The target was a stress-response A/B barrel domain-containing protein from Pseudomonadota, possibly a single domain of it: MIFHLVAFKLNSSLQWCDKEVIEAEAATREHPKHISEIRGWLCARNISPREQAMDFVVMGLFENQEDLSAYLIHPNHQQGVQKWKKIANWKVVDIELGSDTTRFFGLLNALVGVSGKLVQS

The starting binder was a nanobody, numbered here sequentially along the chain: QVQLQESGGGLVQAGGSLRLSCAASGRSVSGDNMGWFRQAPGKEREFVAAINPDGRIANYADSVKGRFTISRDNAKNTVYLQMNSLKPEDTAVYYCAALNDESGNEYSDYWGQGTQVTVSS

Computed backbone of the complex, before any changes:
């Protein structure tokens, strides 16, 4: 199981109310509806007002490296990437969780208040 | 630094076929996700196809599924796009790209100069 985390920083001239930003965020939130390799998905805007804080975070779960690779080159994902490239920079962290994801689901339950299942599609 | 050169474009009648090639130089691209994008006049560049480093996973835009095939030959440092059953809507400049998915901004990908494909009705 791979945990994929992406943190975005909007270009300094852009705000959350801007059309391009709304469209990029919406495309990212819709990826699970189109990409069957996504096993879990959470997107959130950062609330920190600090200058160095990132603006948006994406968290995804993938069965293995092959599923992560298929997601990365998926047309729906690539359309989202091209939107984000115009308005932001981002950094990626990929963590291997191994076969035991109990601690990860426990953390997600505490954060989002669900029964330990992620949205599946 | 990698340099990408597309070839194989041209004029073809609807229903015809073309094979595009993308030769990479400067370094090996065998570790990269590779993709094809296209841009029609007055439109934004759109995703066409992508392939993972070992060539086992490929994804396509819905508009080209079943008609186009992406492949790679890592020994030749080359990526291909076989385009069958071409339609006038496929008319565009086709770009090869070496995709960086570990950190993002407009400067992290490498792009070729493009090859014109024109499909007459």
């Amino acid at each position: 199981m791979i945990f994929h985390l992406v943190a975005f920083k909007l270009n300094s001239s852009l705000q959350w109310c801007d059309k391009e930003v709304i469209e990029a965020e919406a495309a990212t939130r819709e990826h699970p509806k189109h990409i069957s390799e996504i096993r879990g998905w959470l997107c959130a805007r950062n609330i920190s007002p600090r200058e160095q804080a990132m603006d948006f975070v994406v968290m995804g779960l993938f069965e293995n490296q092959e599923d992560l690779s298929a997601y990365l080159i998926h047309p729906n994902h690539q359309q989202g990437v091209q939107k984000w490239k115009k308005i932001a920079n981002w950094k990626v962290v990929d963590i291997e969780l191994g076969s035991d994801t109990t601690r990860f689901f426990g953390l997600l339950n505490a954060l989002v208040g669900v029964s330990g299942k992620l949205v599946q599609s | 630094q990698v340099q990408l050169q597309e070839s194989g474009g041209g004029l073809v009648q609807a229903g015809g076929s073309l094979r595009l090639s993308c030769a990479a130089s400067g370094r090996s691209v065998s570790g990269d996700n590779m993709g094809w994008f296209r841009q029609a006049p007055g439109k934004e560049r759109e995703f066409v196809a992508a392939i993972n480093p070992d060539g086992r996973i490929a994804n396509y835009a819905d508009s080209v599924k079943g008609r186009f095939t992406i492949s790679r030959d890592n020994a030749k440092n080359t990526v291909y796009l076989q385009m069958n059953s071409l339609k006038p809507e496929d008319t565009a400049v086709y770009y090869c790209a070496a995709l960086n998915d570990e950190s993002g901004n407009e400067y992290s990908d490498y792009w070729g100069q493009g090859t014109q494909v024109t499909v007459s009705s």

The site on the target combined a helical surface, between Gln65 and Lys86, with a strand running from Ala88 to Val92. The binder's CDR1 and CDR2 loops gathered around target Ile73, while framework residues Phe37 and Phe47 rested on the helical surface nearby. CDR3 hydrogen-bonded to the strand, and its Asp109 formed a salt bridge with target Lys85. All structures and binding effects described here were computed, and none was measured. Each round began from the best design so far, called the parent.

In the first round, I57V in CDR2 and S103W in CDR3 were together predicted to disfavor binding. Ile57 had lain against target Glu66, Ala70 and Ile73, whereas Ser103 had only grazed the strand at Trp90 and Lys91. The variant had no reliable pose, so neither substitution could be singled out.

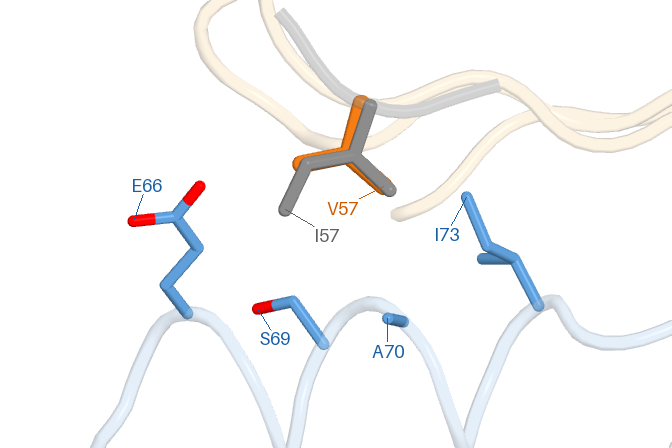
I57V beside target Glu66, Ala70 and Ile73, with the old side chain gray, the new one orange and target residues blue. Here and below, any dashes link polar atoms that lie close in one sampled model; the discussion ignores those that don't recur across predictions.

Our calculations indicated that N33Y in CDR1, with Y107D in CDR3, favored complex formation. Asn33 had leaned on target Ile73. Tyrosine kept that contact and reached Ser69, adding packing and a hydrogen bond, as suits a ring with a polar tip. Position 107 had no lasting contact before or after, making Tyr33 the likelier contributor, though this was not isolated. Both substitutions entered the parent.

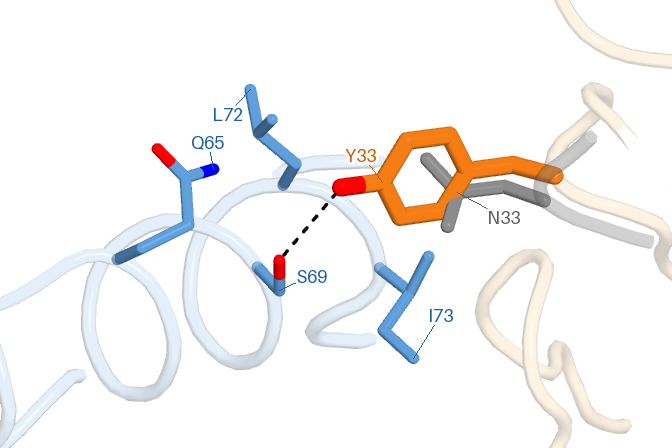
N33Y with target Ser69, Leu72 and Ile73.

For binding, Y33G combined with G104M in CDR3 was predicted to be highly detrimental. The first removed the ring that covered target Ser69 and Ile73. The second added a side chain where the binder's backbone had paired with that of target Trp90. Either could have hurt, and no dependable pose remained to distinguish them.

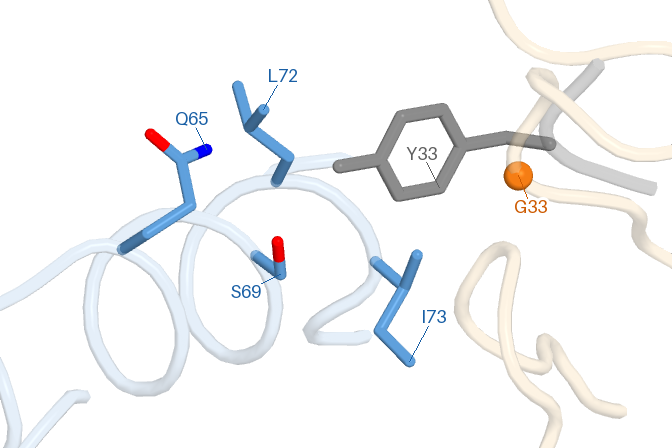
Y33G with target Ser69, Leu72 and Ile73.

By the model's reckoning, the variant carrying I51W in CDR2 and N105M in CDR3 was a far weaker binder than the parent. Ile51 had hardly met target Ile73, and Asn105 had rested on target Asn89. Position 51 usually faces into a nanobody's fold, so tryptophan may have distorted CDR2, but without a credible pose this remained conjecture.

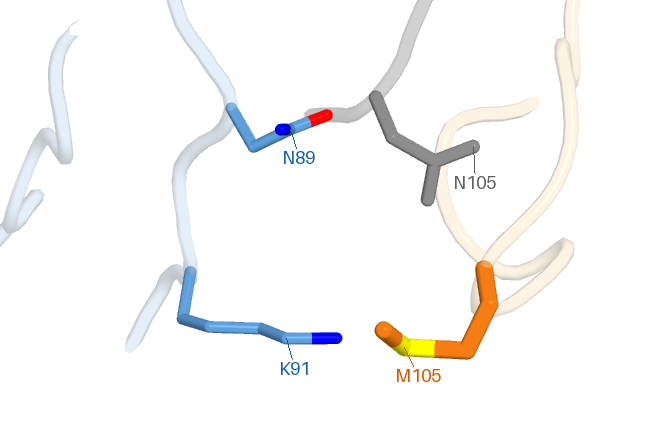
N105M laid onto the parent's pose, near target Asn89 and Lys91.

Y33R, made alone, was predicted to disfavor binding. Arginine lay along target Leu72 and Ile73 but gave up the tyrosine's hydrogen bond and packing with Ser69. Elsewhere, binder Ile57 gained contact with Ile73, while binder Arg56 lost a salt bridge to target Glu66. A flexible, charged chain apparently served this largely nonpolar patch less well than a ring.

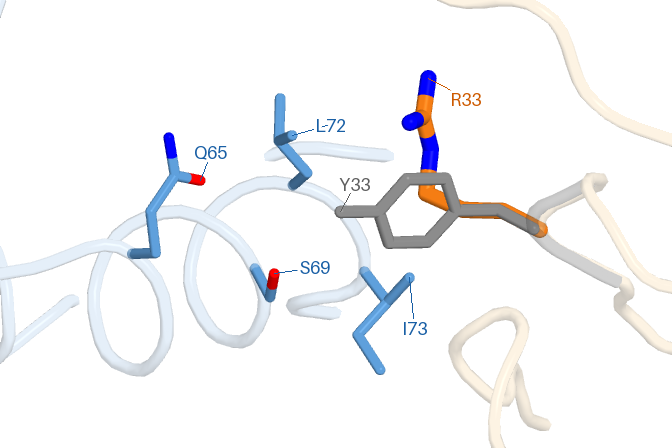
Y33R with target Ser69, Leu72 and Ile73.

The next calculations indicated that I57V paired with N105G favored complex formation. Valine kept the isoleucine's contacts with target Glu66 and Ala70 and added Ser69. Where Asn105 had simply rested on target Asn89, the glycine backbone hydrogen-bonded to both Ala88 and Asn89.

CDR3 also changed its grip: Asn100 and Ser108 gained hydrogen bonds to target Lys85, while Glu102 and Gly104 lost their backbone pairing with target Val92 and Trp90. Glycine's flexibility plausibly allowed this shift, although the substitutions were not separated. Both were carried forward.

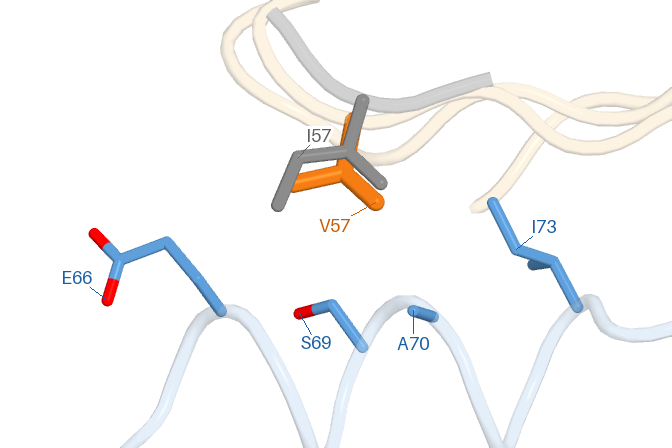
I57V with target Glu66, Ser69 and Ala70.

In CDR2, A50V together with V57G was predicted to be very detrimental to binding. Ala50 had sat against target Ile73, and Val57 against Glu66, Ser69 and Ala70. Enlarging one may have crowded the helix, and removing the other's side chain may have left a gap, but the model found no convincing pose.

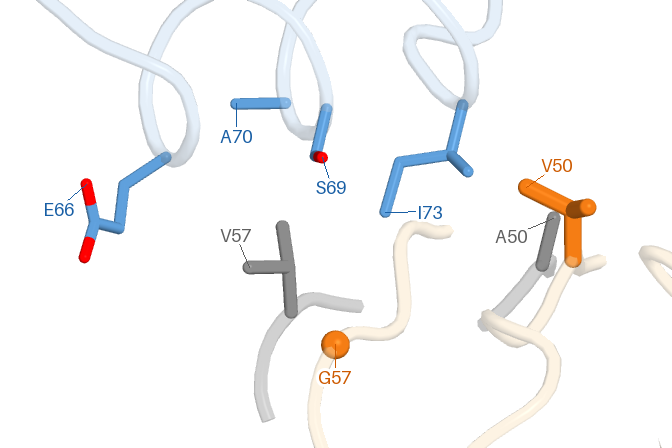
V57G and A50V with target Glu66, Ser69, Ala70 and Ile73.

The G104Y variant was modelled as a much weaker binder than the parent. Gly104 had only skimmed the target strand, and tyrosine made a new contact with Lys91. However, the backbone hydrogen bonds from binder Asn100 and Glu106 to target Lys85 disappeared, as did that from Gly105 to target Ala88. The side chain seemed to disturb the loop's shape, costing more than its packing supplied.

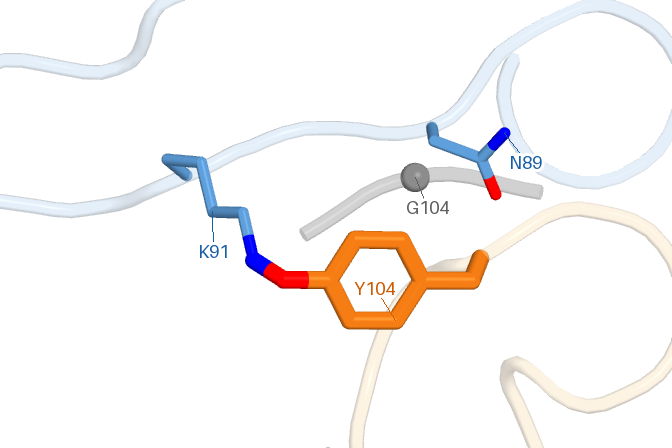
G104Y near target Asn89 and Lys91, with the parent laid onto the new pose.

Within CDR3, N100T and S108L were together predicted to strongly disfavor binding. Both original residues had hydrogen-bonded to target Lys85, and neither replacement held a steady contact. Leucine could not supply the serine's hydroxyl. The backbone pairing of binder Gly105 with Ala88 and Glu106 with Lys85 also vanished, suggesting a wider disturbance of the loop.

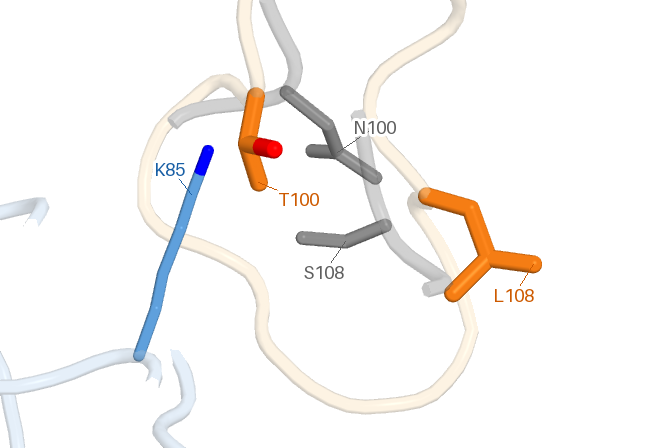
N100T and S108L near target Lys85.

Our calculations indicated that N100S alone disfavored complex formation, though less severely than the preceding pair. Serine only brushed target Lys85, where the asparagine had made a backbone hydrogen bond, and binder Gly105 lost its bond to target Asn89. Since both serine and threonine forfeited the Lys85 bond, the asparagine side chain probably helped position the backbone.

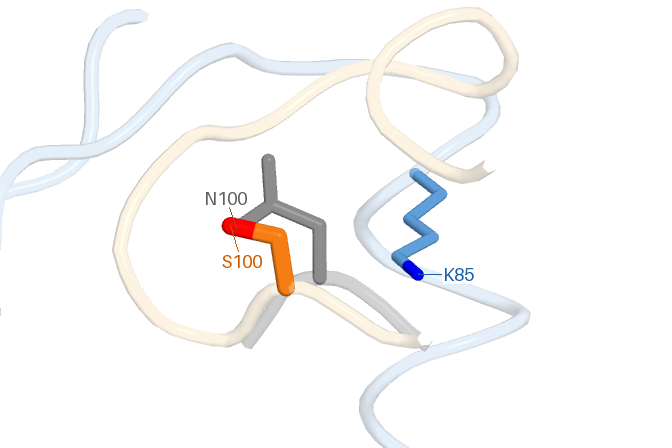
N100S near target Lys85.

For binding, G105W was predicted to be severely detrimental. The glycine's backbone had bonded to target Ala88 and Asn89, and with tryptophan the model could not place the binder reliably. A large ring probably did not fit at this close approach. That reading agreed with the earlier rounds involving Met105 and Gly105, though each included a second substitution.

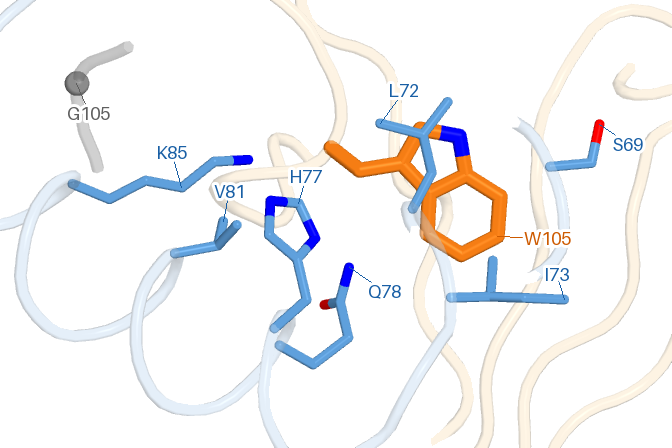
G105W laid onto the parent's pose, near target Leu72, Ile73, Val81 and Lys85.

By the model's reckoning, the variant with S108Q and D109E in CDR3 bound far more weakly than the parent. Glutamate preserved the aspartate's packing and salt bridge with target Lys85, but glutamine lost the serine's hydrogen bond to it. Binder Asn100 and Glu106 lost their backbone bonds to that lysine too. Keeping the charge pair was evidently not enough.

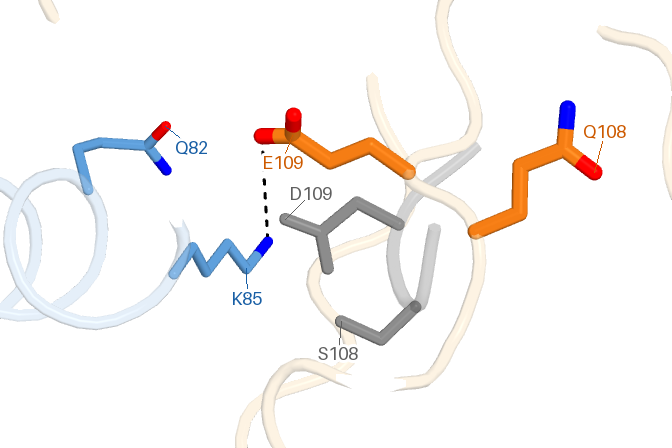
D109E and S108Q near target Gln82 and Lys85.

R56H in CDR2, along with G104E, was predicted to disfavor binding heavily. Histidine, shorter and mostly uncharged, did not maintain the arginine's salt bridge to target Glu66. Glu104 scarcely reached target Lys91, and the backbone bonds from binder Asn100 to Lys85 and from Gly105 to Ala88 and Asn89 were lost. The pattern resembled that of G104Y, although R56H may have contributed.

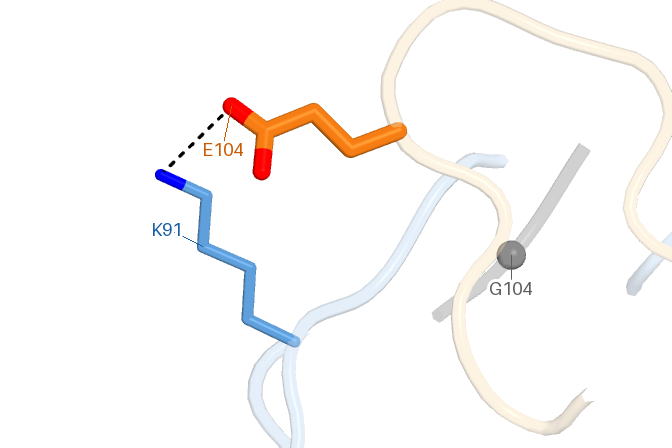
G104E near target Lys91, with the parent laid onto the new pose.

The calculations indicated that S103W alone favored complex formation, and it joined the parent. Serine had made only glancing contact with target Lys85 and Trp90. Tryptophan settled against Lys91, whose long aliphatic stem suits an aromatic face. Binder Glu102 and Gly104 regained their backbone pairing with Val92 and Trp90, and framework Glu44 gained a salt bridge to target Lys86. In exchange, Asn100 gave up its bond to Lys85, and Gly105 its bonds to Ala88 and Asn89.

Context mattered here. Trp103 and Val57 had fared worse together in the first round, before Tyr33, Asp107 and Gly105 were present.

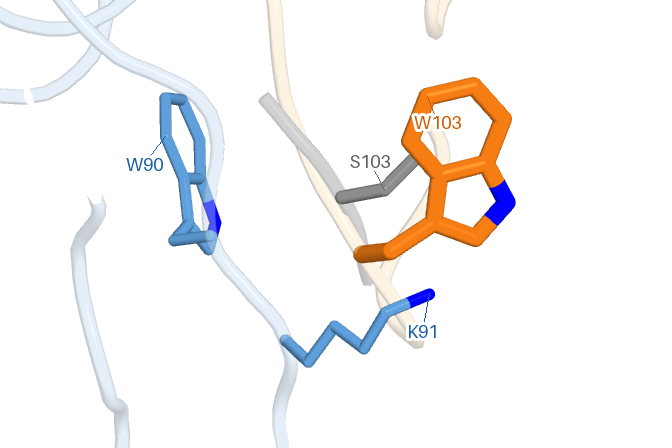
S103W with target Trp90 and Lys91.

N52F in CDR2, combined with G104Q, was predicted to be highly detrimental to binding. Asn52 had been at the fringe of target Ser69 and Ile73, while Gly104 had again been paired with Trp90. No trustworthy pose emerged. Phenylalanine's share was unknown, but the result matched every other variant with a side chain at position 104.

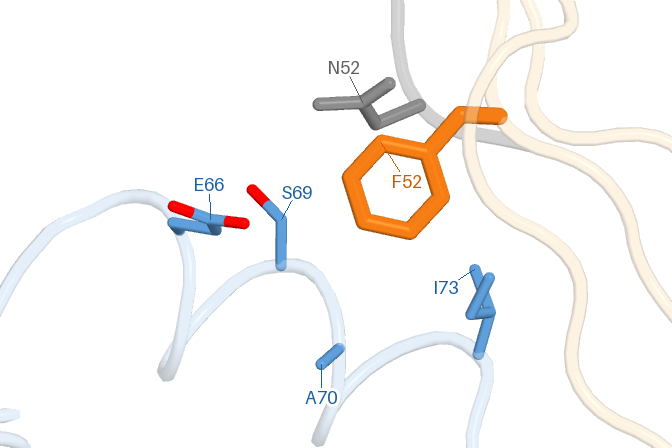
N52F with target Ser69, Ala70 and Ile73.

The model judged the S108R variant a far weaker binder than the parent. Ser108 had by then only lightly touched target Lys85, and arginine made no lasting contact. Yet binder Glu102, Gly104 and Glu106 all lost their backbone pairing with the target. Repulsion from Lys85 was possible, but variants with uncharged leucine or glutamine had also fared poorly, making size the simpler explanation.

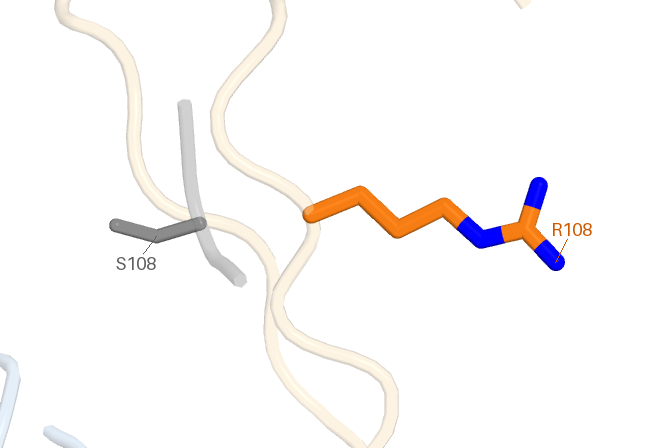
S108R, with the parent laid onto the new pose and no target residue close enough to be drawn.

V57M was predicted to strongly disfavor binding. Methionine kept the valine's contacts with target Glu66, Ser69 and Ala70 and added Ile73, while binder Phe37 gained contact with target Gln82. However, binder Asn59 lost its hydrogen bond to the backbone of Ala70. The longer chain may have nudged CDR2 out of place, although the contacts hardly explained so large a drop.

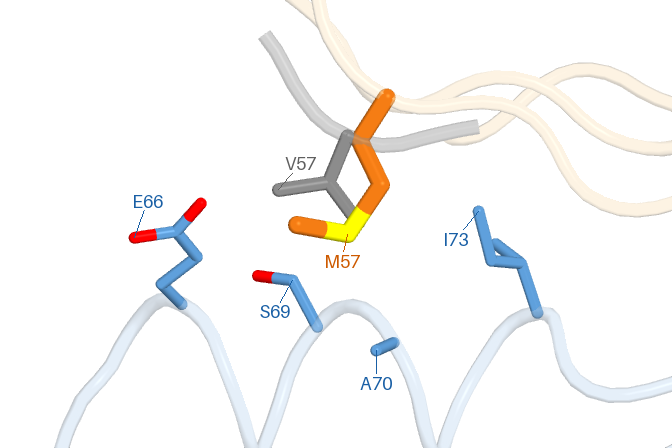
V57M with target Glu66, Ser69, Ala70 and Ile73.

The best design overall carried N33Y, I57V, S103W, N105G and Y107D. It had a confidently modelled interface and was predicted to bind far better than the starting nanobody: QVQLQESGGGLVQAGGSLRLSCAASGRSVSGDYMGWFRQAPGKEREFVAAINPDGRVANYADSVKGRFTISRDNAKNTVYLQMNSLKPEDTAVYYCAALNDEWGGEDSDYWGQGTQVTVSS

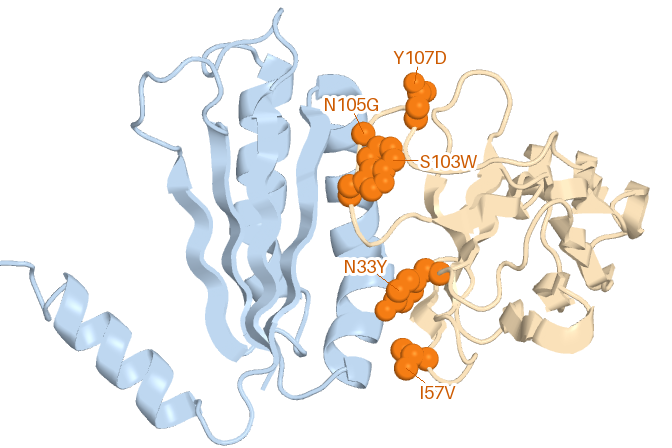
The final complex, with the target pale blue, the binder pale orange and side chains that differ from the start shown as orange spheres.

On the target's helical surface, the predictions favored a close fit around Ser69, Ala70 and Ile73. The binder supplied this through a hydrogen-bonding aromatic residue at 33, compact nonpolar residues at 50 and 57, and Asn59 bonded to the Ala70 backbone, with Phe47 covering target Pro75 and Gln78. Arginine at 33 and methionine at 57 were disfavored.

Along the target's strand and Lys85, the predictions favored backbone pairing through binder residues 102, 104 and 106, with glycine at 104 and 105 and, in that setting, tryptophan at 103 against target Lys91. Acidic binder residues Asp109 and Glu44 met target Lys85 and Lys86. The changes to avoid were side chains at 104, bulk at 105 or 108, and replacement of Asn100, all of which appeared to unsettle the CDR3 backbone's fit to the target.